Engineer: How does a small helical binder cover a surface where aromatic and methionine side chains lie among charged ones? It has to bury the oily parts while accommodating the charges. The target is a KaiC domain-containing protein from the DPANN group, possibly just one domain of it.

The target sequence is: MEDKLSGRVIERESIGINNVDKMIQGGVPRGGIVGLSGPPGVGKSIFTLHFLLQGARQGQKCVYINLEEPEGNIINMINQFEFSKEFLDFVDKEKIVIRCFTYPEYEKIYSDLFQKIREDNSINRLVIDSFNCFFPSAFNPESLSLSGEVNIRRMINQAFSMFRRKGLTTILILEMQLDKQTRFYYNIPHLVDGIINLDFLELGAIERRIFIPKMRWTNQYRESKSYEINKKGIVVRGE

The starting minibinder, 79 residues long, is: PDFDEDDEDTDYFLLHARFFIGLVMNGAKTERLERFKEYIWDSLTKKEQKKFIKILKYVAKELGATKEQLDKALETVLN

In silico complex, binder last:
């Protein structure tokens, strides 16, 4: 894949879902930050399993941070899929590092996430599931002052700057059902390099749709595509 | 600013300073402030601690923290 603006080639990190990768000229830009949005049950966490697995298959070190569920629940999710044995082998080899924080506090996240990112230059891929909870213990959105809201946005900017400086290709899961934090998370789409939306079509009729409204340095496919979740994970129809 | 904005670790220190000043301004309990000292401040070298203090002062001014709030932050990490 080649970027025509300057004759430079944009390096891409494939997600590992063939028809999604085709929608974005082979993958997300390397070192970019992508928001993955959609309602509960649409398959956001499953989508990121593909991204992590693809990285590990290419010899990359990947980190998955879960802020809502214990590790056992994540392992149970992985075990639903035909790729589970391969995925868990990468976990055993520490090519995919899973960290779960059921009661997240920034200090504990710091000791595991930010210190590891600062100290380990070998990390290639990062998933944070979900980013909505990244700062929940620091600030109460309902009592958040104007300066507190600005501070959180600047903390997000600092985290993103660090991710980009370390060359991390990052997927941030964004839960749309956390409306109490709408003002705080409303600005995230302007801060990320891409947005992938997974959604239900027609009042929760069984059809799931993937749409990519934004991807920097990419002439992305401009329509939605249907997908399903089966034993192979997320399968996007080729059409 | 009184620090190198282009230093590769500056984003790291700004992130934590904004978190810590935010905790103080939001009235966080002493136990939480002490966990910040234990997990973050105590992990820093002397050189890094000096840089972090400069960044704390910058962030406090940027966010409009009161003198009492900045003093509480400094007392927490220096004592």
């Amino acid at each position: 894949m080649e970027d025509k603006l300057s004759g430079r080639v944009i390096e891409r990190e494939s997600i590992g879902i063939n028809n999604v990768d085709k929608m974005i000229q082979g993958g997300v830009p390397r070192g970019g930050i992508v928001g993955l949005s959609g309602p509960p049950g649409v398959g956001k966490s499953i989508f990121t399993l593909h991204f992590l697995l693809q990285g590990a298959r290419q010899g990359q070190k990947c980190v998955y941070i879960n802020l809502e569920e214990p590790e056992g629940n994540i392992i149970n999710m992985i075990n639903q899929f035909e790729f589970s044995k391969e995925f868990l082998d990468f976990v055993d080899k520490e090519k995919i590092v899973i960290r779960c924080f059921t009661y997240p506090e920034y200090e504990k996240i710091y000791s595991d996430l930010f210190q590891k990112i600062r100290e380990d230059n070998s990390i290639n891929r990062l998933v944070i599931d979900s980013f909505n909870c990244f700062f929940p213990s620091a600030f109460n959105p309902e009592s958040l002052s104007l300066s507190g809201e600005v501070n959180i946005r600047r903390m997000i900017n600092q985290a993103f700057s660090m991710f980009r400086r370390k060359g991390l290709t990052t997927i941030l899961i964004l839960e749309m059902q956390l409306d109490k934090q709408t003002r705080f998370y409303y600005n995230i789409p302007h801060l990320v390099d891409g947005i992938i939306n997974l959604d239900f079509l027609e009042l929760g009729a069984i059809e799931r749709r993937i749409f990519i409204p934004k991807m920097r340095w990419t002439n992305q496919y401009r329509e939605s595509k249907s997908y399903e979740i089966n034993k192979k994970g997320i399968v996007v129809r080729g059409e | 600013p009184d620090f190198d904005e282009d230093d590769e670790d500056t984003d790291y220190f700004l992130l934590h300073a904004r978190f810590f000043i935010g905790l103080v301004m939001n009235g966080a309990k002493t136990e939480r402030l002490e966990r910040f000292k234990e997990y973050i401040w105590d992990s820093l070298t002397k050189k890094e601690q000096k840089k972090f203090i400069k960044i704390l002062k910058y962030v406090a001014k940027e966010l409009g923290a009161t003198k009492e709030q900045l003093d509480k932050a400094l007392e927490t990490v220096l004592n």

Analyst: The binder's first helix lies across target Phe114, Met155 and Met162, its second passes target Glu107, and its third reaches target Arg118 and Arg154. All structures and effects on binding here are computed rather than measured, reflecting how a structure prediction rates the interface.

Engineer: The first trial is I40S, in the binder's second helix. What happens?

Analyst: It is predicted to be beneficial, and the variant becomes the incumbent, the design on which further replacements are made. Binder Ile40 only grazes target Tyr110, and the small, polar serine only grazes target Ser111. Elsewhere, binder Arg32 gains packing against target Glu107, while binder His16 loses it against target Tyr110. These shifts don't clearly explain the gain.

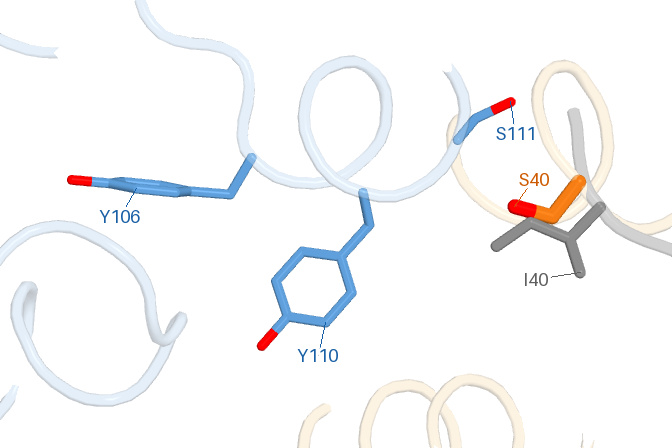
I40S is shown near target Tyr106, Tyr110 and Ser111, with the old side chain gray, the new one orange and target residues blue. Only one of the repeated predictions is pictured each time, with dashes for its possible hydrogen bonds; a bond that most other predictions lack is treated as absent in the text.

Engineer: What about H16S, in the first helix?

Analyst: It is predicted to weaken binding greatly, so the incumbent stays. Binder His16 rests against target Phe114, and with serine the binder cannot be placed reliably. Serine is probably too short to replace that contact between rings.

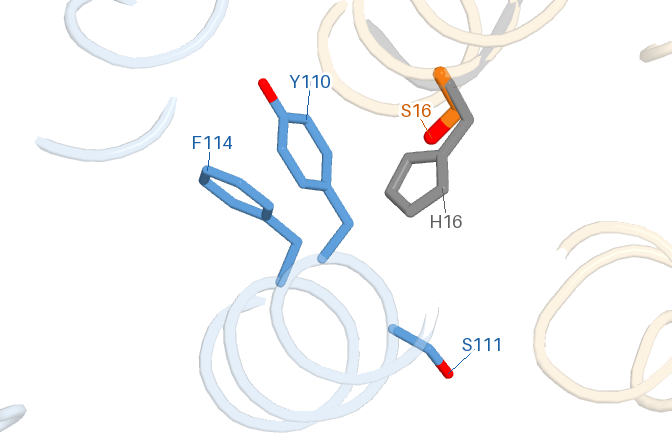
H16S is laid onto the earlier design's pose beside target Tyr110, Ser111 and Phe114.

Engineer: And Y12I, one turn earlier?

Analyst: That underperforms badly in silico and is dropped. Binder Tyr12 lies against target Phe114, Arg118 and Met162, whereas the variant has no dependable docked arrangement. Isoleucine is hydrophobic, but its branched shape may not span the surface that a flat ring covers.

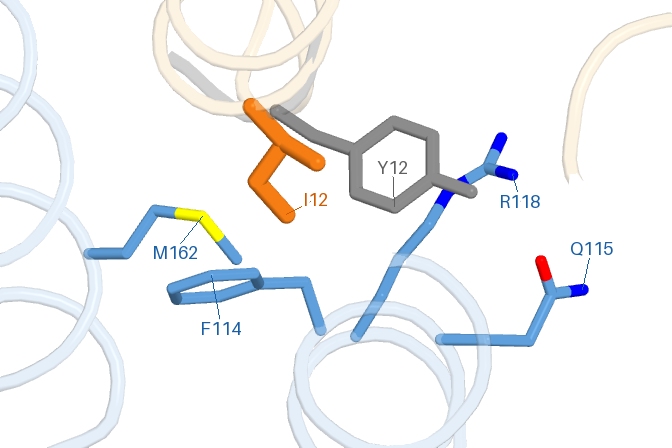
Y12I is overlaid on the earlier pose with target Phe114, Gln115, Arg118 and Met162.

Engineer: How does Y39D fare, in the second helix?

Analyst: It is predicted to be highly damaging, and tyrosine stays. Binder Tyr39 covers target Glu107 and Lys108, hydrogen-bonds to Glu105 and has a backbone hydrogen bond with Ser111. With aspartate, the binding mode is uncertain. Losing the ring and bringing a negative charge near two glutamates could both contribute.

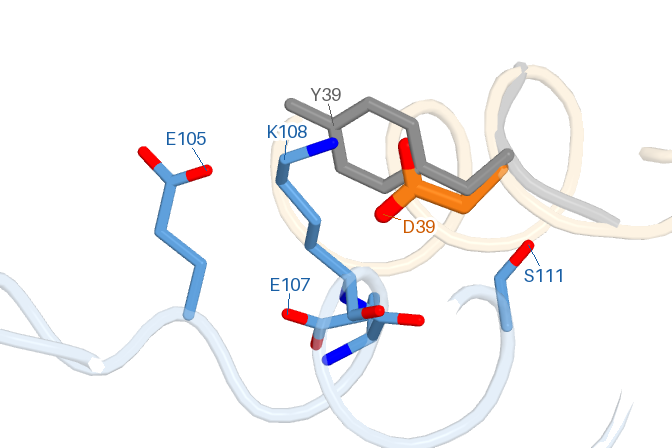
Y39D is superimposed on the earlier pose near target Glu105, Glu107, Lys108 and Ser111.

Engineer: What does R18S do in the first helix?

Analyst: It is predicted to boost binding and joins I40S in the incumbent. Binder Arg18 presses against target Arg154 and Met155, putting two positive charges close together. Serine keeps the Met155 contact and a backbone hydrogen bond with target Asn151, so relief of repulsion is a plausible cause. Binder Glu8 and Asp9 also gain salt bridges to target Arg165, though binder Glu62 loses its packing against target Arg154.

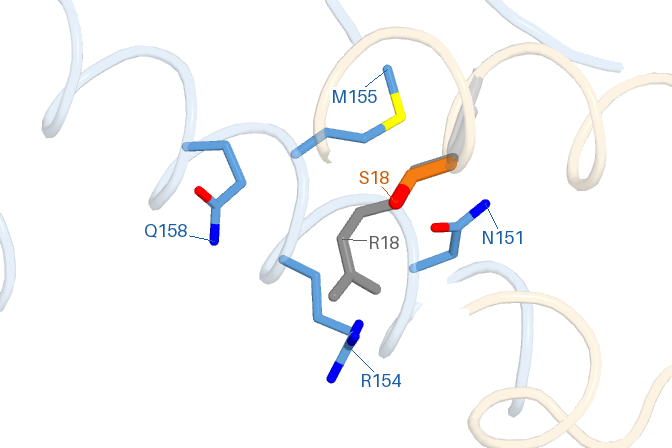
R18S is shown with target Asn151, Arg154, Met155 and Gln158.

Engineer: And F19L, next door?

Analyst: Binding is predicted to diminish, so it is not kept. Binder Phe19 sits among target Tyr106, Glu107, Tyr110 and Met155. Leucine retains all but Glu107, and binder Arg32 loses its packing there too. The smaller side chain seems to fill the site less completely.

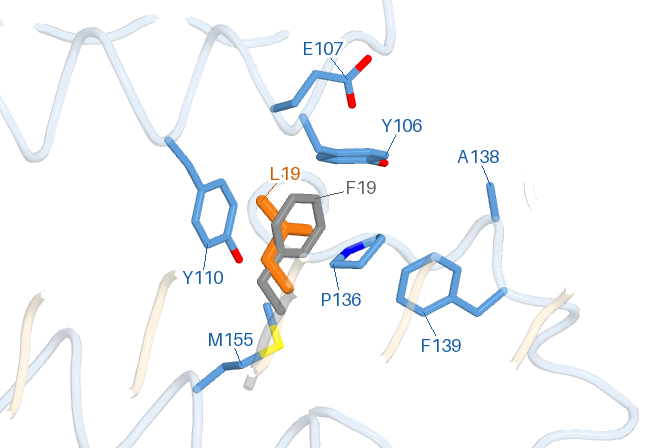
F19L appears among target residues including Tyr106, Glu107, Tyr110 and Met155.

Engineer: What happens with H16S on the incumbent that now carries Ser18?

Analyst: It is again predicted to be strongly deleterious and is discarded. The histidine's contact with target Phe114 gives way to a faint touch on Tyr110. Binder Leu15 picks up target Tyr110, but binder Phe19 loses target Tyr106, and binder Tyr39 loses a backbone hydrogen bond with target Gln115. Histidine may therefore help seat its neighbours too.

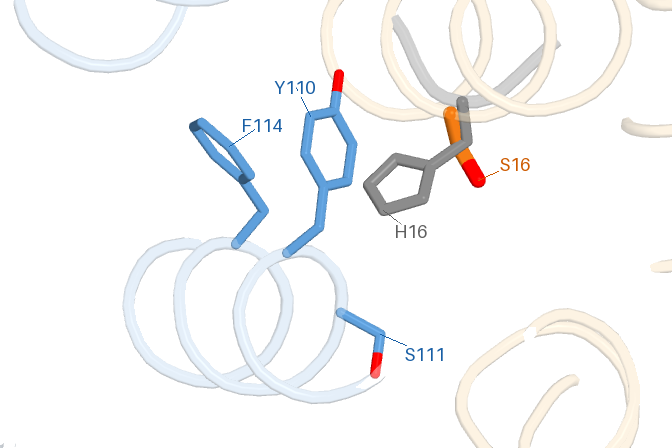
H16S is shown beside target Tyr110, Ser111 and Phe114.

Engineer: How about F19W?

Analyst: It underperforms by a wide margin in silico, leaving the incumbent unchanged. Tryptophan keeps target Glu107, Tyr110 and Met155 and adds a hydrogen bond to Ser137, but loses Tyr106. Taken with leucine, this suggests that fit matters more here than bulk.

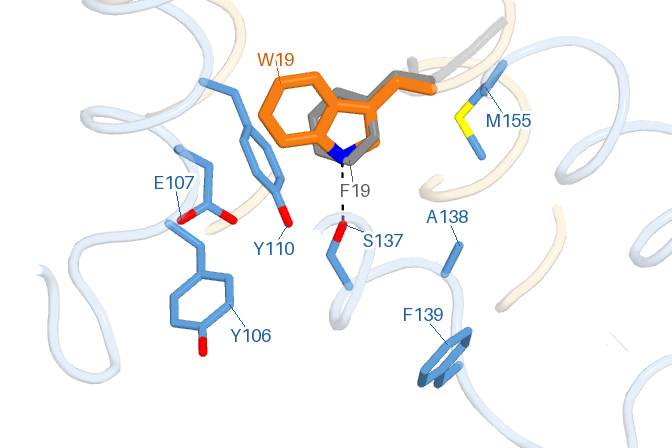
F19W appears among target residues including Tyr106, Tyr110, Ser137 and Met155.

Engineer: What comes of S43K, in the second helix?

Analyst: It is predicted to be neutral, and the incumbent keeps serine. Binder Ser43 hydrogen-bonds to target Gln115, while lysine merely brushes Ser111 and Gln115. That bond apparently adds little, as is common when water can take its place.

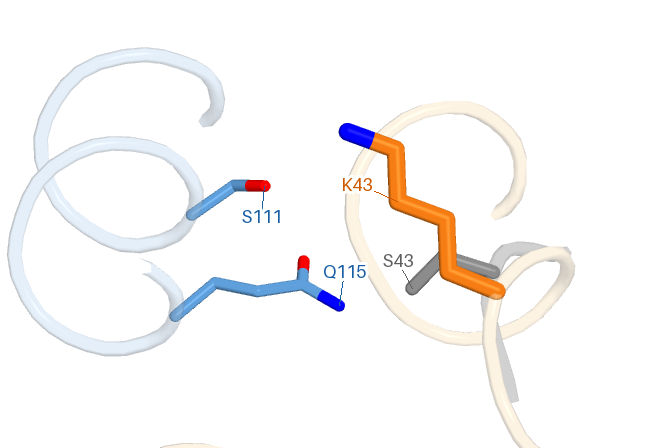
S43K is shown with target Ser111 and Gln115.

Engineer: And F19N?

Analyst: A large loss of binding is predicted, so phenylalanine remains. The variant yields no trustworthy complex. A short, polar amide is presumably a poor substitute for a ring lying against the target's tyrosines and Met155.

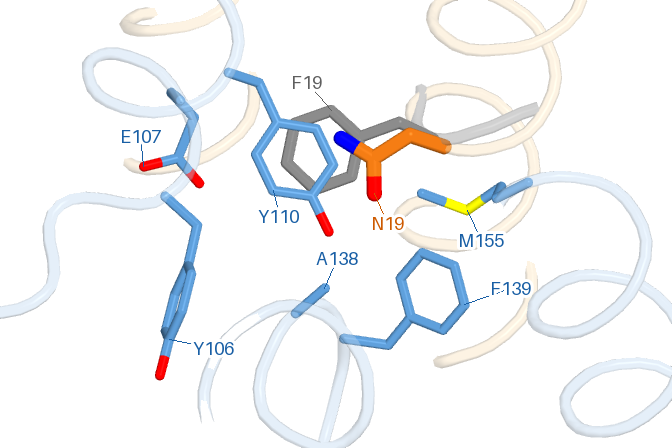
F19N is laid onto the earlier pose among target residues including Tyr106, Tyr110 and Met155.

Engineer: What does the trial of Y12E show?

Analyst: It is predicted to be very damaging and is set aside. In this incumbent, binder Tyr12 contacts target Phe114, Gln115, Arg118 and Met162. Glutamate could in principle pair with Arg118, but no reliable placement emerges. It likely sacrifices the ring's packing while putting a charge against nonpolar surface.

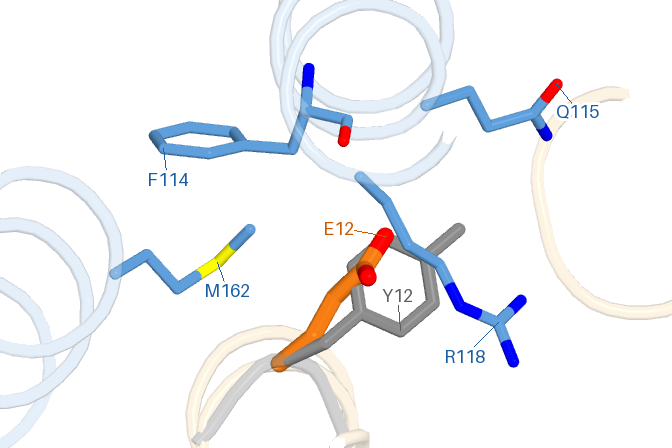
Y12E is overlaid on the earlier pose with target Phe114, Gln115, Arg118 and Met162.

Engineer: And Y12R+F13I together?

Analyst: The pair is predicted to weaken binding sharply, and neither is kept. Both binder rings go: Tyr12, with its broad contacts, and Phe13, which only skims target Arg118. The binder's position becomes uncertain. Arginine might repel Arg118, but this trial cannot separate the two replacements.

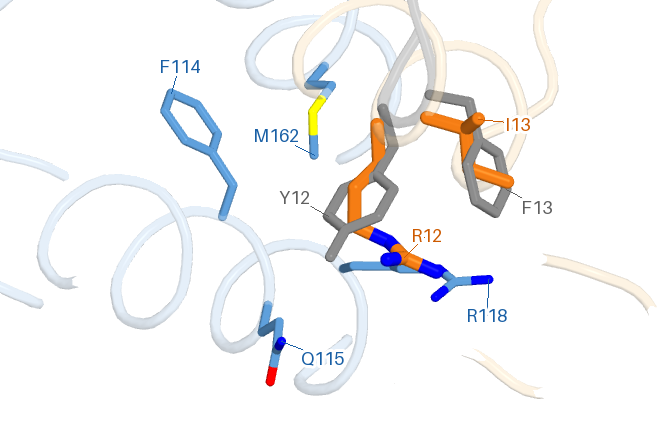
Y12R+F13I is superimposed on the earlier pose with target Phe114, Gln115, Arg118 and Met162.

Engineer: What about L14Y+S40I, spanning the first two helices?

Analyst: This variant outperforms the incumbent in silico and takes its place, undoing I40S. Binder Tyr14 lies against target Gln158, as leucine does. Ile40 settles against target Ser111, where serine makes only glancing contacts. Binder Leu15 gains target Phe135 and binder His16 regains target Tyr110, while binder Glu8 loses its salt bridge to target Arg165 and binder Ser18 loses target Met155. Better nonpolar packing may explain the gain, but neither replacement can take the credit alone.

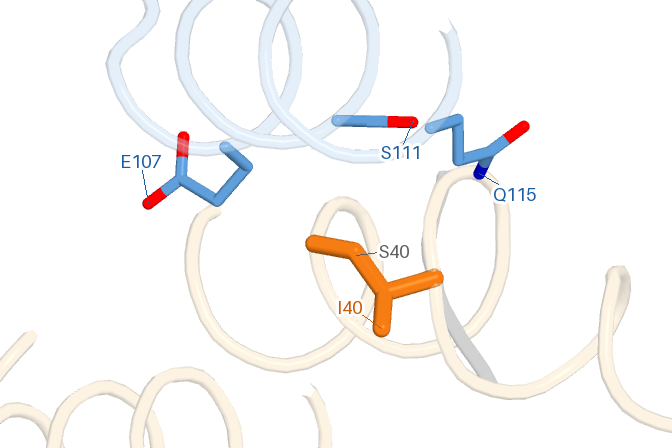
S40I is shown near target Glu107, Ser111 and Gln115.

Engineer: How does R32I fare, in the second helix?

Analyst: It is predicted to diminish binding severely, so arginine stays. Binder Arg32 lies along target Glu107, forms a salt bridge with it and hydrogen-bonds to the backbone of target Ala138. Isoleucine's side chain can make neither polar interaction and hardly reaches Glu107, which probably accounts for the loss. Binder Leu15 also trades target Phe135, Gln158 and Ala159 for Met155.

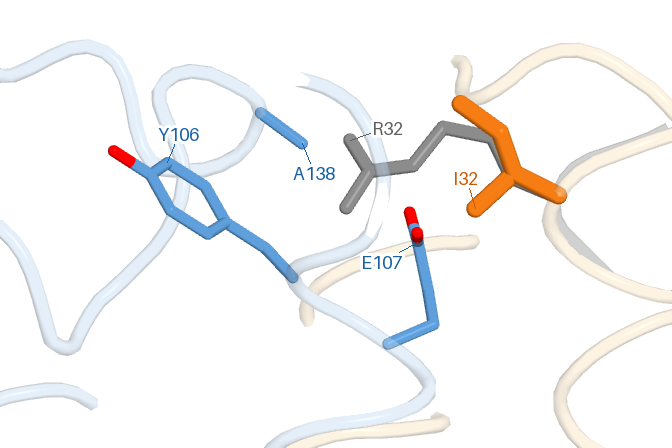
R32I is shown with target Tyr106, Glu107 and Ala138.

Engineer: And R35Q+F36H, along the same helix?

Analyst: Together they are predicted to be highly deleterious, and the incumbent stands. Binder Arg35 contacts target Glu105 and forms a salt bridge with Glu107, which binder Phe36 touches only lightly. The variant has no well-defined position on the target. Losing the positive charge is a plausible cause, though the histidine may contribute.

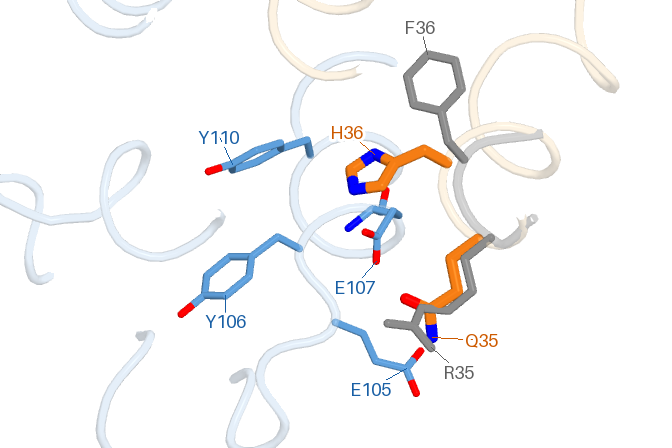
R35Q+F36H is laid onto the earlier pose near target Glu105, Tyr106, Glu107 and Tyr110.

Engineer: What does Y39D do on the present incumbent?

Analyst: Once more it underperforms heavily in silico and is rejected. Binder Tyr39 still covers target Glu107 and Lys108, and aspartate again leaves the docking unresolved. Here tyrosine has no hydrogen bond to target Glu105, which points toward lost packing or charge repulsion as the shared cause.

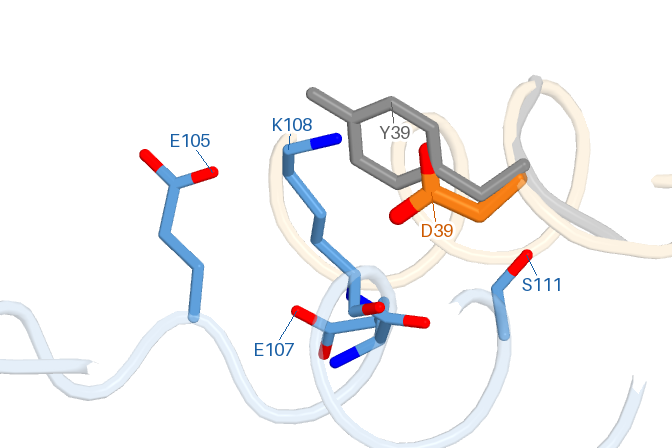
Y39D is overlaid on the earlier pose beside target Glu105, Glu107, Lys108 and Ser111.

Engineer: Where does that leave the design?

Analyst: The best overall carries L14Y+R18S, with position 40 back at isoleucine. It far outperforms the start in silico, and its interface is predicted with confidence.

Its sequence is: PDFDEDDEDTDYFYLHASFFIGLVMNGAKTERLERFKEYIWDSLTKKEQKKFIKILKYVAKELGATKEQLDKALETVLN

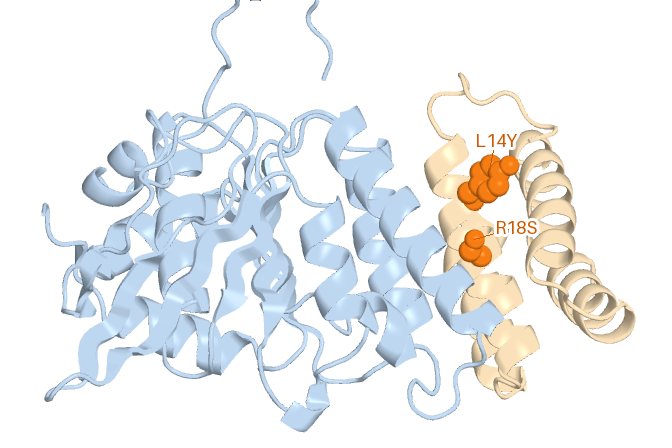
The whole final complex has the target pale blue, the binder pale orange and the side chains changed by L14Y+R18S as orange spheres.

Engineer: So what does this target want from a binder?

Analyst: The predictions favor rings on the binder's first helix: Tyr12 against target Phe114, Arg118 and Met162, His16 against target Tyr110 and Phe114, and Phe19 among target Tyr106, Tyr110 and Met155. On the second helix, they favor Arg32 paired with target Glu107, probably supported by binder Arg35, and Tyr39 covering target Glu107 and Lys108. Binder Asp9, Asp11, Glu48 and Glu62 meet the target's arginines, though no trial tests them.

A small, uncharged serine is preferred to arginine at binder position 18, beside target Arg154. Binder Tyr14 and Ile40 are favored as a pair, and position 43 tolerates lysine. The predictions argue against removing the rings at 12, 16 or 39, making 19 smaller, larger or polar, stripping positive charge from around target Glu107, and placing like charges face to face.